Fitting a minibinder to an XRE family transcriptional regulator

A surface that mixes positive charges, polar groups and an aromatic ring poses a chemical problem: a binder must cover the greasy parts while replacing the water it strips from the polar ones. Here that surface belongs to an XRE family transcriptional regulator from Bacillota, and the binder has 80 residues. All structures and binding effects below are computed estimates that only experiments could confirm.

Target sequence: MYEKLRNIRNEKSITALEMANMLGLKTPAAYYKKETGTIKFSLEEAEKIAKFLGLPIEEIFFKTEVSETATTEG

Starting binder: SGRAIIRIIRRSLRRIRERGITSNREGLRIFKQVVEEVRREMPVEEEEENYIKVIISMLEDPNGMSPEAALEFVLEEVLQ

Predicted complex (target, then binder):
Amino acid sequence: MYEKLRNIRNEKSITALEMANMLGLKTPAAYYKKETGTIKFSLEEAEKIAKFLGLPIEEIFFKTEVSETATTEG
Amino acid sequence: SGRAIIRIIRRSLRRIRERGITSNREGLRIFKQVVEEVRREMPVEEEEENYIKVIISMLEDPNGMSPEAALEFVLEEVLQ
């Protein structure tokens, strides 16, 4: 699950349909498969997303080493 | 192959429609309940678990579609 991607696009009010259209995917469901990590984004898709959102790939796709209970995770 | 996820989606849709549920929070509750019912009835394969995760993620999306629309989209994909 790419939580940072989900949070960033929702902060910008971008729907899964809009993401699917930008990536050339046929359906919002196809986008959700990738966002959940069920199917991988290609490097090309990750680059398109980064350019679309105006952020570095690592800020969108790399997990921080912490969870929502970050102070308990080393 | 795909029998459990089709049963899950169709049963969830029926309940959502019967109860007039449009809220993603309530739709998610119903969906999770149906998932647990079907797990007791038949095995759920890994590919089907992936569809379950996708549906949950769709219903948890603040800018997502309604429970009925989400379930219909995934059902259409499974049946293709």

The binder meets the target through helix 3, the following loop and helix 4. Each round mutates the baseline, the best design so far, and is compared with it.

Q: Binder V54 packs against target K33. Binder D61 forms a salt bridge with target R9, hydrogen bonds to N10 and Y32, and lies against R6 and Y32. What does V54A + D61A do in round 1?

A: The variant ranks far worse, and no reliable bound arrangement emerges. Alanine cannot replace a carboxylate's charge or hydrogen bonds, a likely cause, though the smaller residue at 54 may contribute.

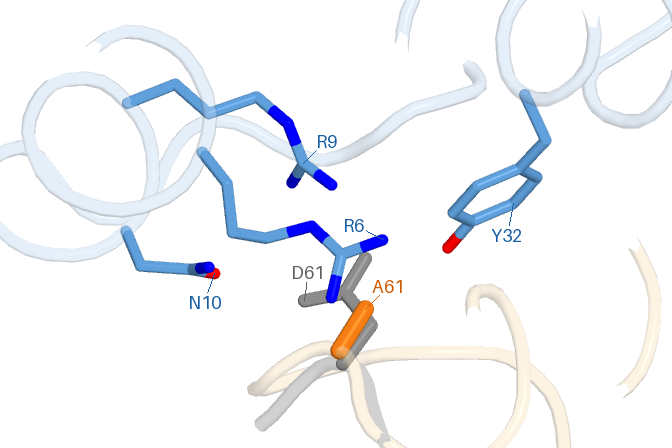
D61A overlaid on the earlier pose near target R6, R9, N10 and Y32, with the old side chain gray, the new one orange and target residues blue. The close-ups each come from a single predicted structure, whose polar contacts are dashed; the discussion ignores those that don't recur across predictions.

Q: Binder E60, in helix 3, only grazes target R6. How does E60A fare in round 2?

A: It is predicted to weaken binding. Alanine grazes R6 too, so the contacts do not explain the loss. Longer-range attraction between glutamate and arginine may matter.

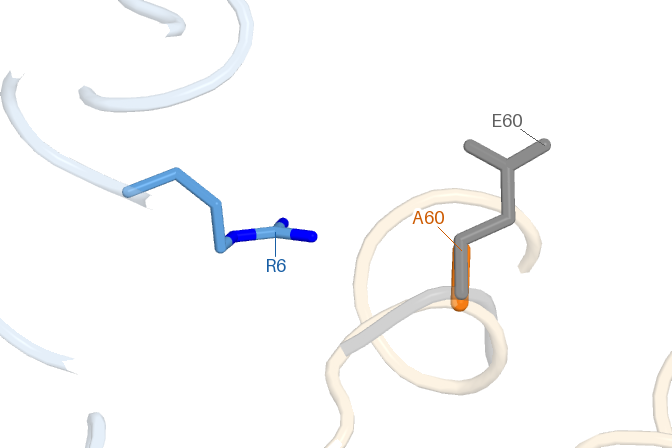
E60A beside target R6.

Q: Binder M58 rests on target Y32, which loop residue G64 just brushes. What follows from M58S + G64A in round 3?

A: This is expected to be a much weaker binder, and its placement is uncertain. Serine probably covers the ring poorly, and alanine may strain a loop shaped around glycine. The two effects cannot be separated here.

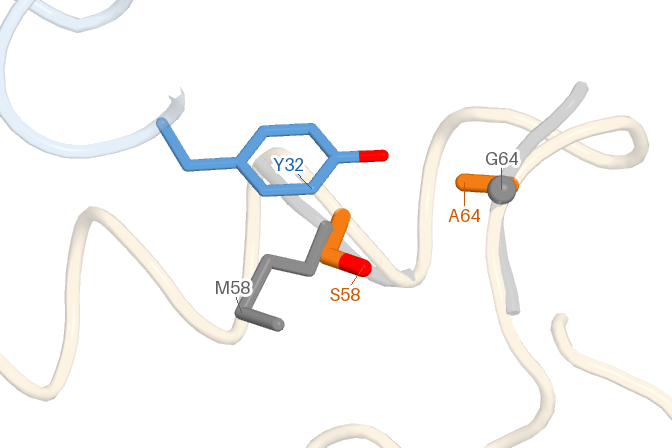
M58S + G64A overlaid on the earlier pose near target Y32.

Q: Round 4 tries K32L + E77D. Binder K32, in helix 2, has no lasting target contact, while binder E77, in helix 4, forms a salt bridge with target K33. What happens?

A: The modelled interface improves greatly, and both mutations enter the baseline. L32 makes no steady contact either, and D77 keeps the salt bridge. The shorter acid may hold that pairing with less freedom to move, or leucine may stabilize the binder's helix. This round cannot divide the credit.

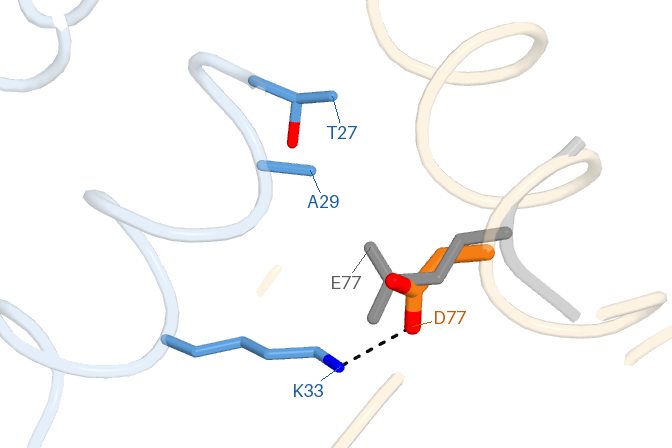
E77D with target T27, A29 and K33.

Q: In helix 3, binder K53 skims target T36, and S57 hydrogen bonds to target R6 through both backbone and side chain. How does K53Q + S57Y compare in round 5?

A: It ranks far worse. Q53 drifts from the target, while Y57 keeps the R6 bonds, adds one to target E35, and packs against R6, Y32, E35 and T36. However, binder D61 now sits near the like charge of E35. The bulky ring may shift the fit unfavorably despite touching more, although K53Q could share the blame.

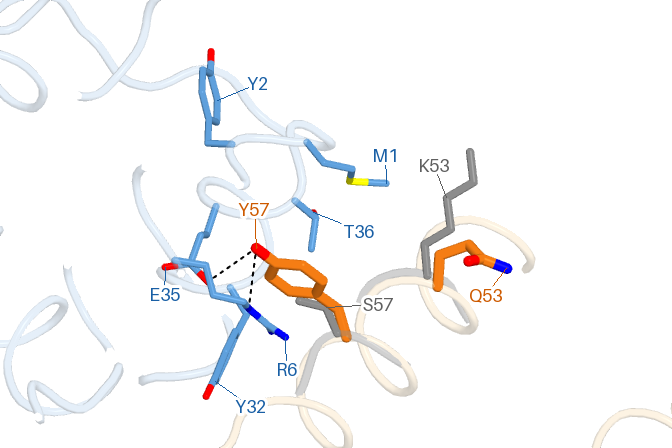
S57Y + K53Q with target M1, Y2, R6, Y32, E35 and T36.

Q: Binder D61 engages target R6, R9, N10 and Y32, and M65, in the same loop, lies on target P28. What does round 6 give with D61V + M65L?

A: Binding is predicted to weaken sharply, with no dependable docking. Valine probably leaves the target's polar groups without a partner. The effect of leucine alone is unknown.

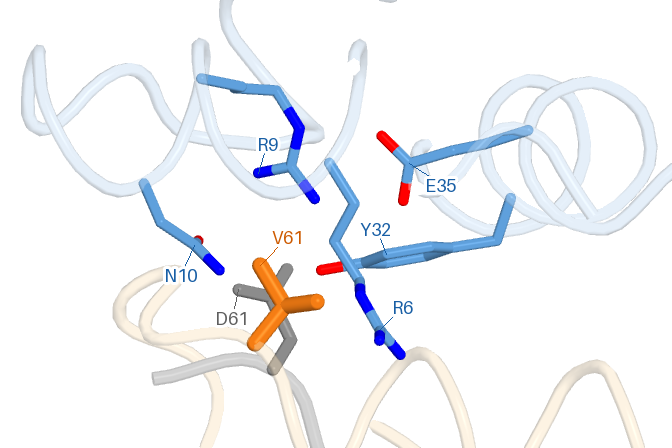
D61V among target R6, R9, N10, Y32 and E35.

Q: Round 7 returns to binder V54, on target K33, and D61, paired with target R9. What is the effect of V54A + D61E?

A: The pair is predicted to be very harmful, and the complex has no well-defined pose. Glutamate keeps the charge but reaches farther, perhaps too far for this site. V54A again clouds the interpretation.

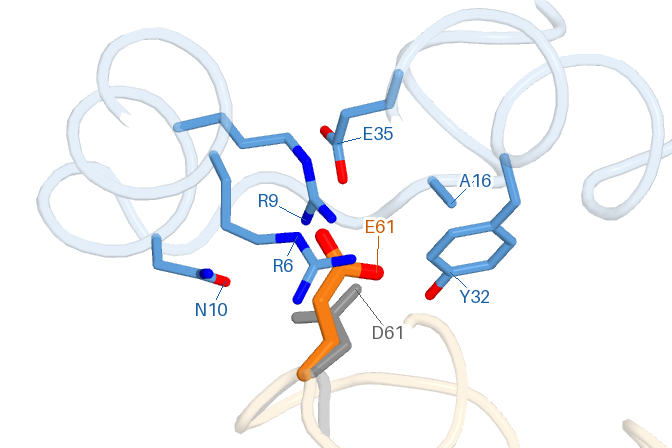
D61E overlaid on the earlier pose near target R6, R9, N10, A16, Y32 and E35.

Q: Binder S57 bonds to target R6 through its hydroxyl and its backbone. What does S57A do in round 8?

A: It ranks better and joins the baseline. The backbone bond survives without the hydroxyl. Elsewhere, binder E60 gains a backbone hydrogen bond to R6, N63 packs against target S13, and F73 reaches target T27. A small, helix-favoring residue plausibly lets the neighbors settle, outweighing the lost bond.

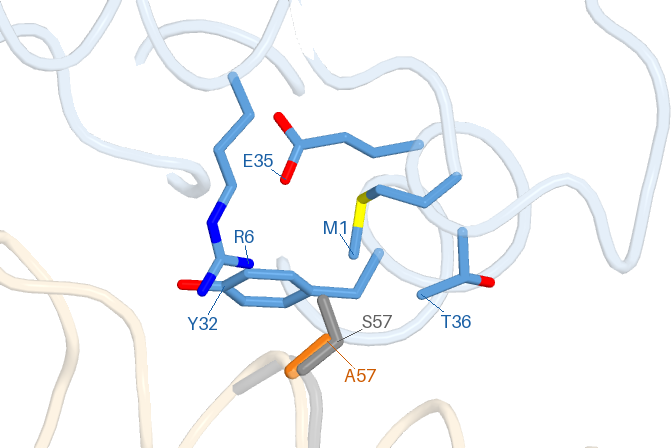
S57A with target M1, R6, Y32, E35 and T36.

Q: Binder M58 meets target Y32 from helix 3. How does M58P fare in round 9?

A: The modelled interface deteriorates badly. Proline still touches Y32, now joined by binder A57, and N63 reaches target T15. But binder E60 loses its backbone bond to target R6, and D61 approaches the negative E35. Proline lacks methionine's reach and may also distort the helix.

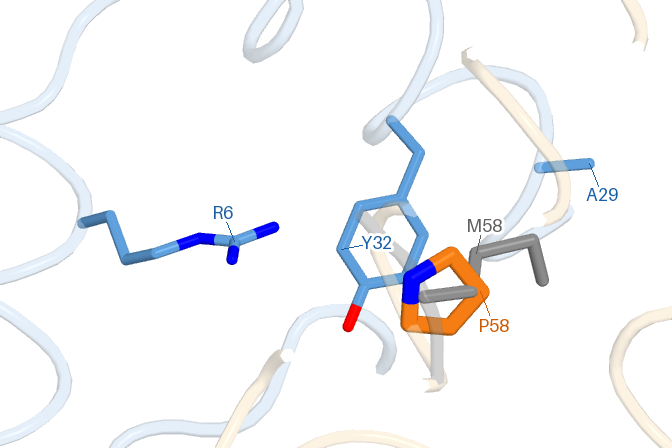
M58P with target R6, A29 and Y32.

Q: Binder D77 packs against target K33 and forms a salt bridge with it. What comes of D77E in round 10?

A: The variant is expected to be a far weaker binder. Glutamate keeps both interactions, though binder N63 slips off target S13. This reversal isolates position 77 and supports a role for aspartate in the gain of round 4. The contacts explain little, but the extra methylene may displace the binder slightly.

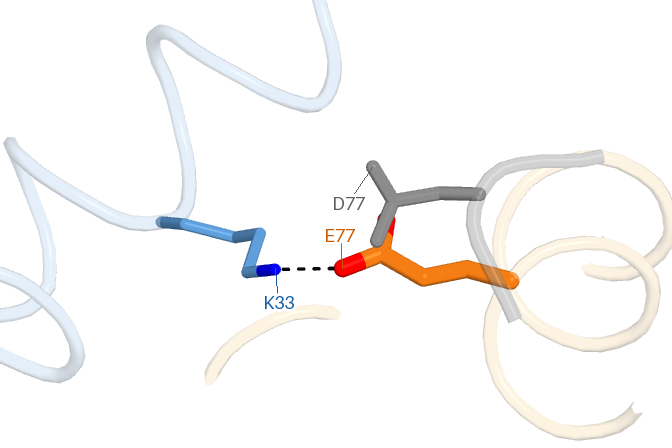
D77E beside target K33.

Q: In the baseline, binder D61 pairs with target R9, bonds to Y32 and packs against R6 and Y32. Binder F73, in helix 4, covers target T27 and P28. What does D61E + F73M do in round 11?

A: It ranks much worse. E61 retains R9 and Y32 but loses its packing against R6 and nears the like charge of target E35. M73 lies on P28 and A29, and binder V54 gains Y32. Binder E60 loses its backbone bond to R6, while N63 loses its N10 bond and S13 packing. The longer acid may push the loop out of place, though F73M could contribute.

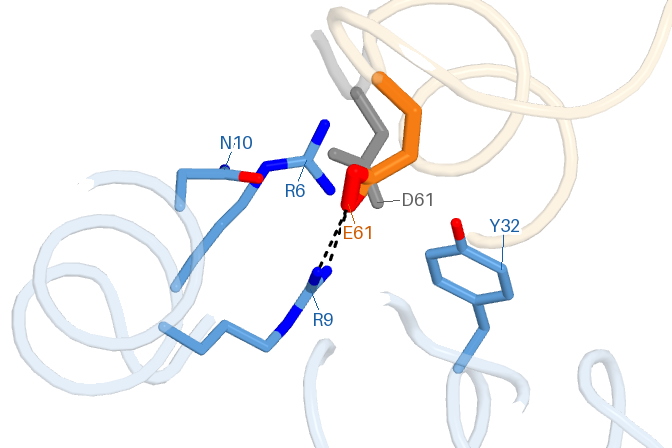
D61E with target R6, R9, N10 and Y32.

Q: Binder N50, in helix 3, sits against target T38, and F73 against target T27 and P28. What is the outcome of N50S + F73D in round 12?

A: Together they are predicted to be harmless but no real help, so the baseline stays. S50 only brushes T38. D73 packs against P28 and A29 and hydrogen bonds to the A29 backbone, while binder Y51 gains a bond to target K33. New polar contacts may offset lost packing, which suggests that position 73 need not be aromatic.

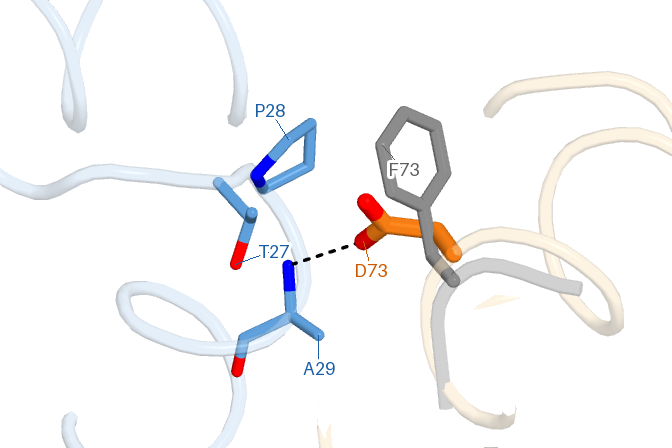
F73D with target T27, P28 and A29.

Q: Round 13 revisits binder M58, which lies against target Y32. How does M58V compare?

A: It is predicted to weaken binding greatly. Valine still touches Y32, and binder F73 gains target A29, but M65 leaves target P28 and E60 loses its backbone bond to R6. Serine, proline and valine are all shorter than methionine, suggesting that reach matters beyond simple greasiness.

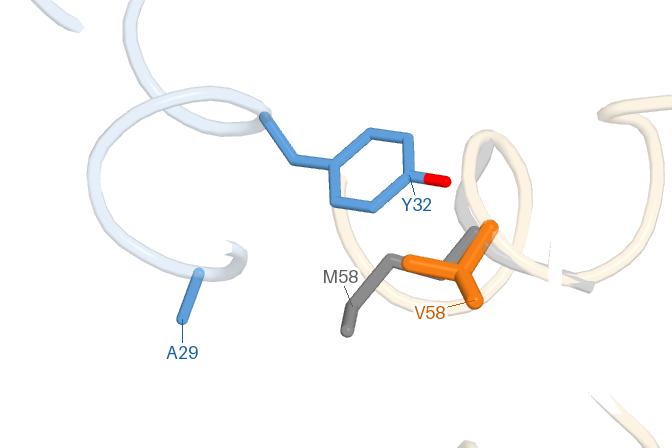
M58V with target A29 and Y32.

Q: Binder A57 and E60 each make a backbone hydrogen bond to target R6. What happens with A57Q + E60H in round 14?

A: The variant ranks worse. Both backbone bonds persist, and Q57 adds a side-chain bond to R6 and packs against target M1 and T36. Binder V54 gains target Y32 and N63 bonds to the N10 backbone, but F73 leaves T27. Crowding at 57 would fit round 5, and losing the acid at 60 would fit round 2. Either could be responsible.

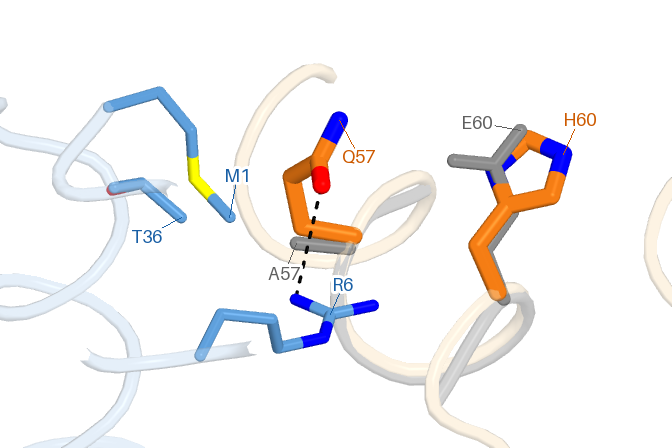
A57Q + E60H with target M1, R6 and T36.

Q: Binder A57 holds target R6 through its backbone, and D61 engages target R6, R9 and Y32. What does A57G + D61E give in round 15?

A: The combination is predicted to be severely harmful, leaving no trustworthy binding geometry. Glycine may loosen the helix, and glutamate may overreach. D61E has now fared badly with three different partners, which implicates it without testing it alone.

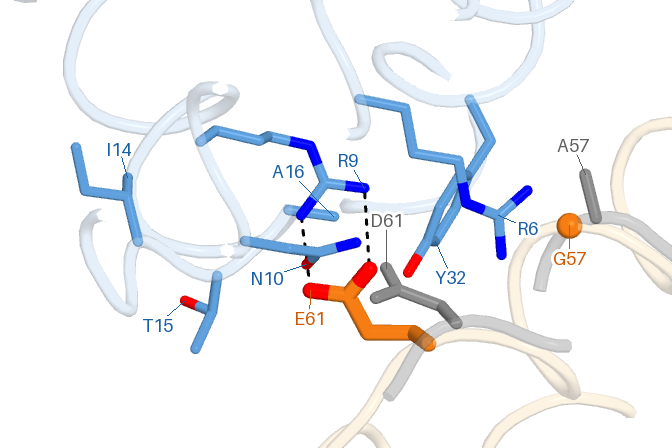
D61E + A57G with target R6, R9, N10, I14, T15, A16 and Y32.

Q: Binder E48, in helix 3, makes no persistent target contact. What does E48D do in round 16?

A: The ranking is essentially unchanged, and the mutation is not kept. D48 also stays clear of the target, so side-chain length probably matters little here.

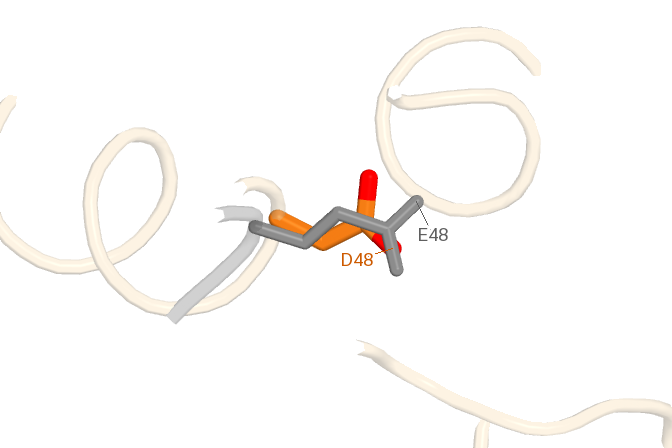
E48D, with no target residue close enough to draw.

The best design overall comes from round 8 and carries K32L + S57A + E77D. It ranks far better than the start, and its interface is predicted with confidence.

Final binder: SGRAIIRIIRRSLRRIRERGITSNREGLRIFLQVVEEVRREMPVEEEEENYIKVIIAMLEDPNGMSPEAALEFVLEDVLQ

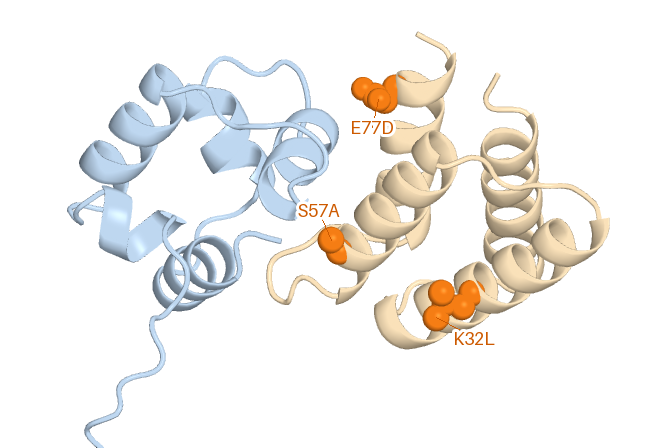
The final complex, with the target pale blue, the binder pale orange and side chains that differ from the start as orange spheres.

For this target, the predictions favor short acids facing its positive charges: binder D61 at target R9 and Y32, and binder D77 at target K33. They also favor a long, flexible methionine at binder 58 against target Y32, alanine at 57 with its backbone bonded to target R6, and glutamate retained at 60. Binder V54, P62, N63 and M65 add contacts with target K33, N10, S13 and P28, though none is tested alone. Binder positions 48, 50 and 73 appear more forgiving.

The changes to avoid, by these predictions, are lengthening either aspartate, removing the charge at 61 or 60, shortening 58, and probably adding bulk at 57 or moving an acid toward target E35. Side-chain length appears to count for more here than extra contacts.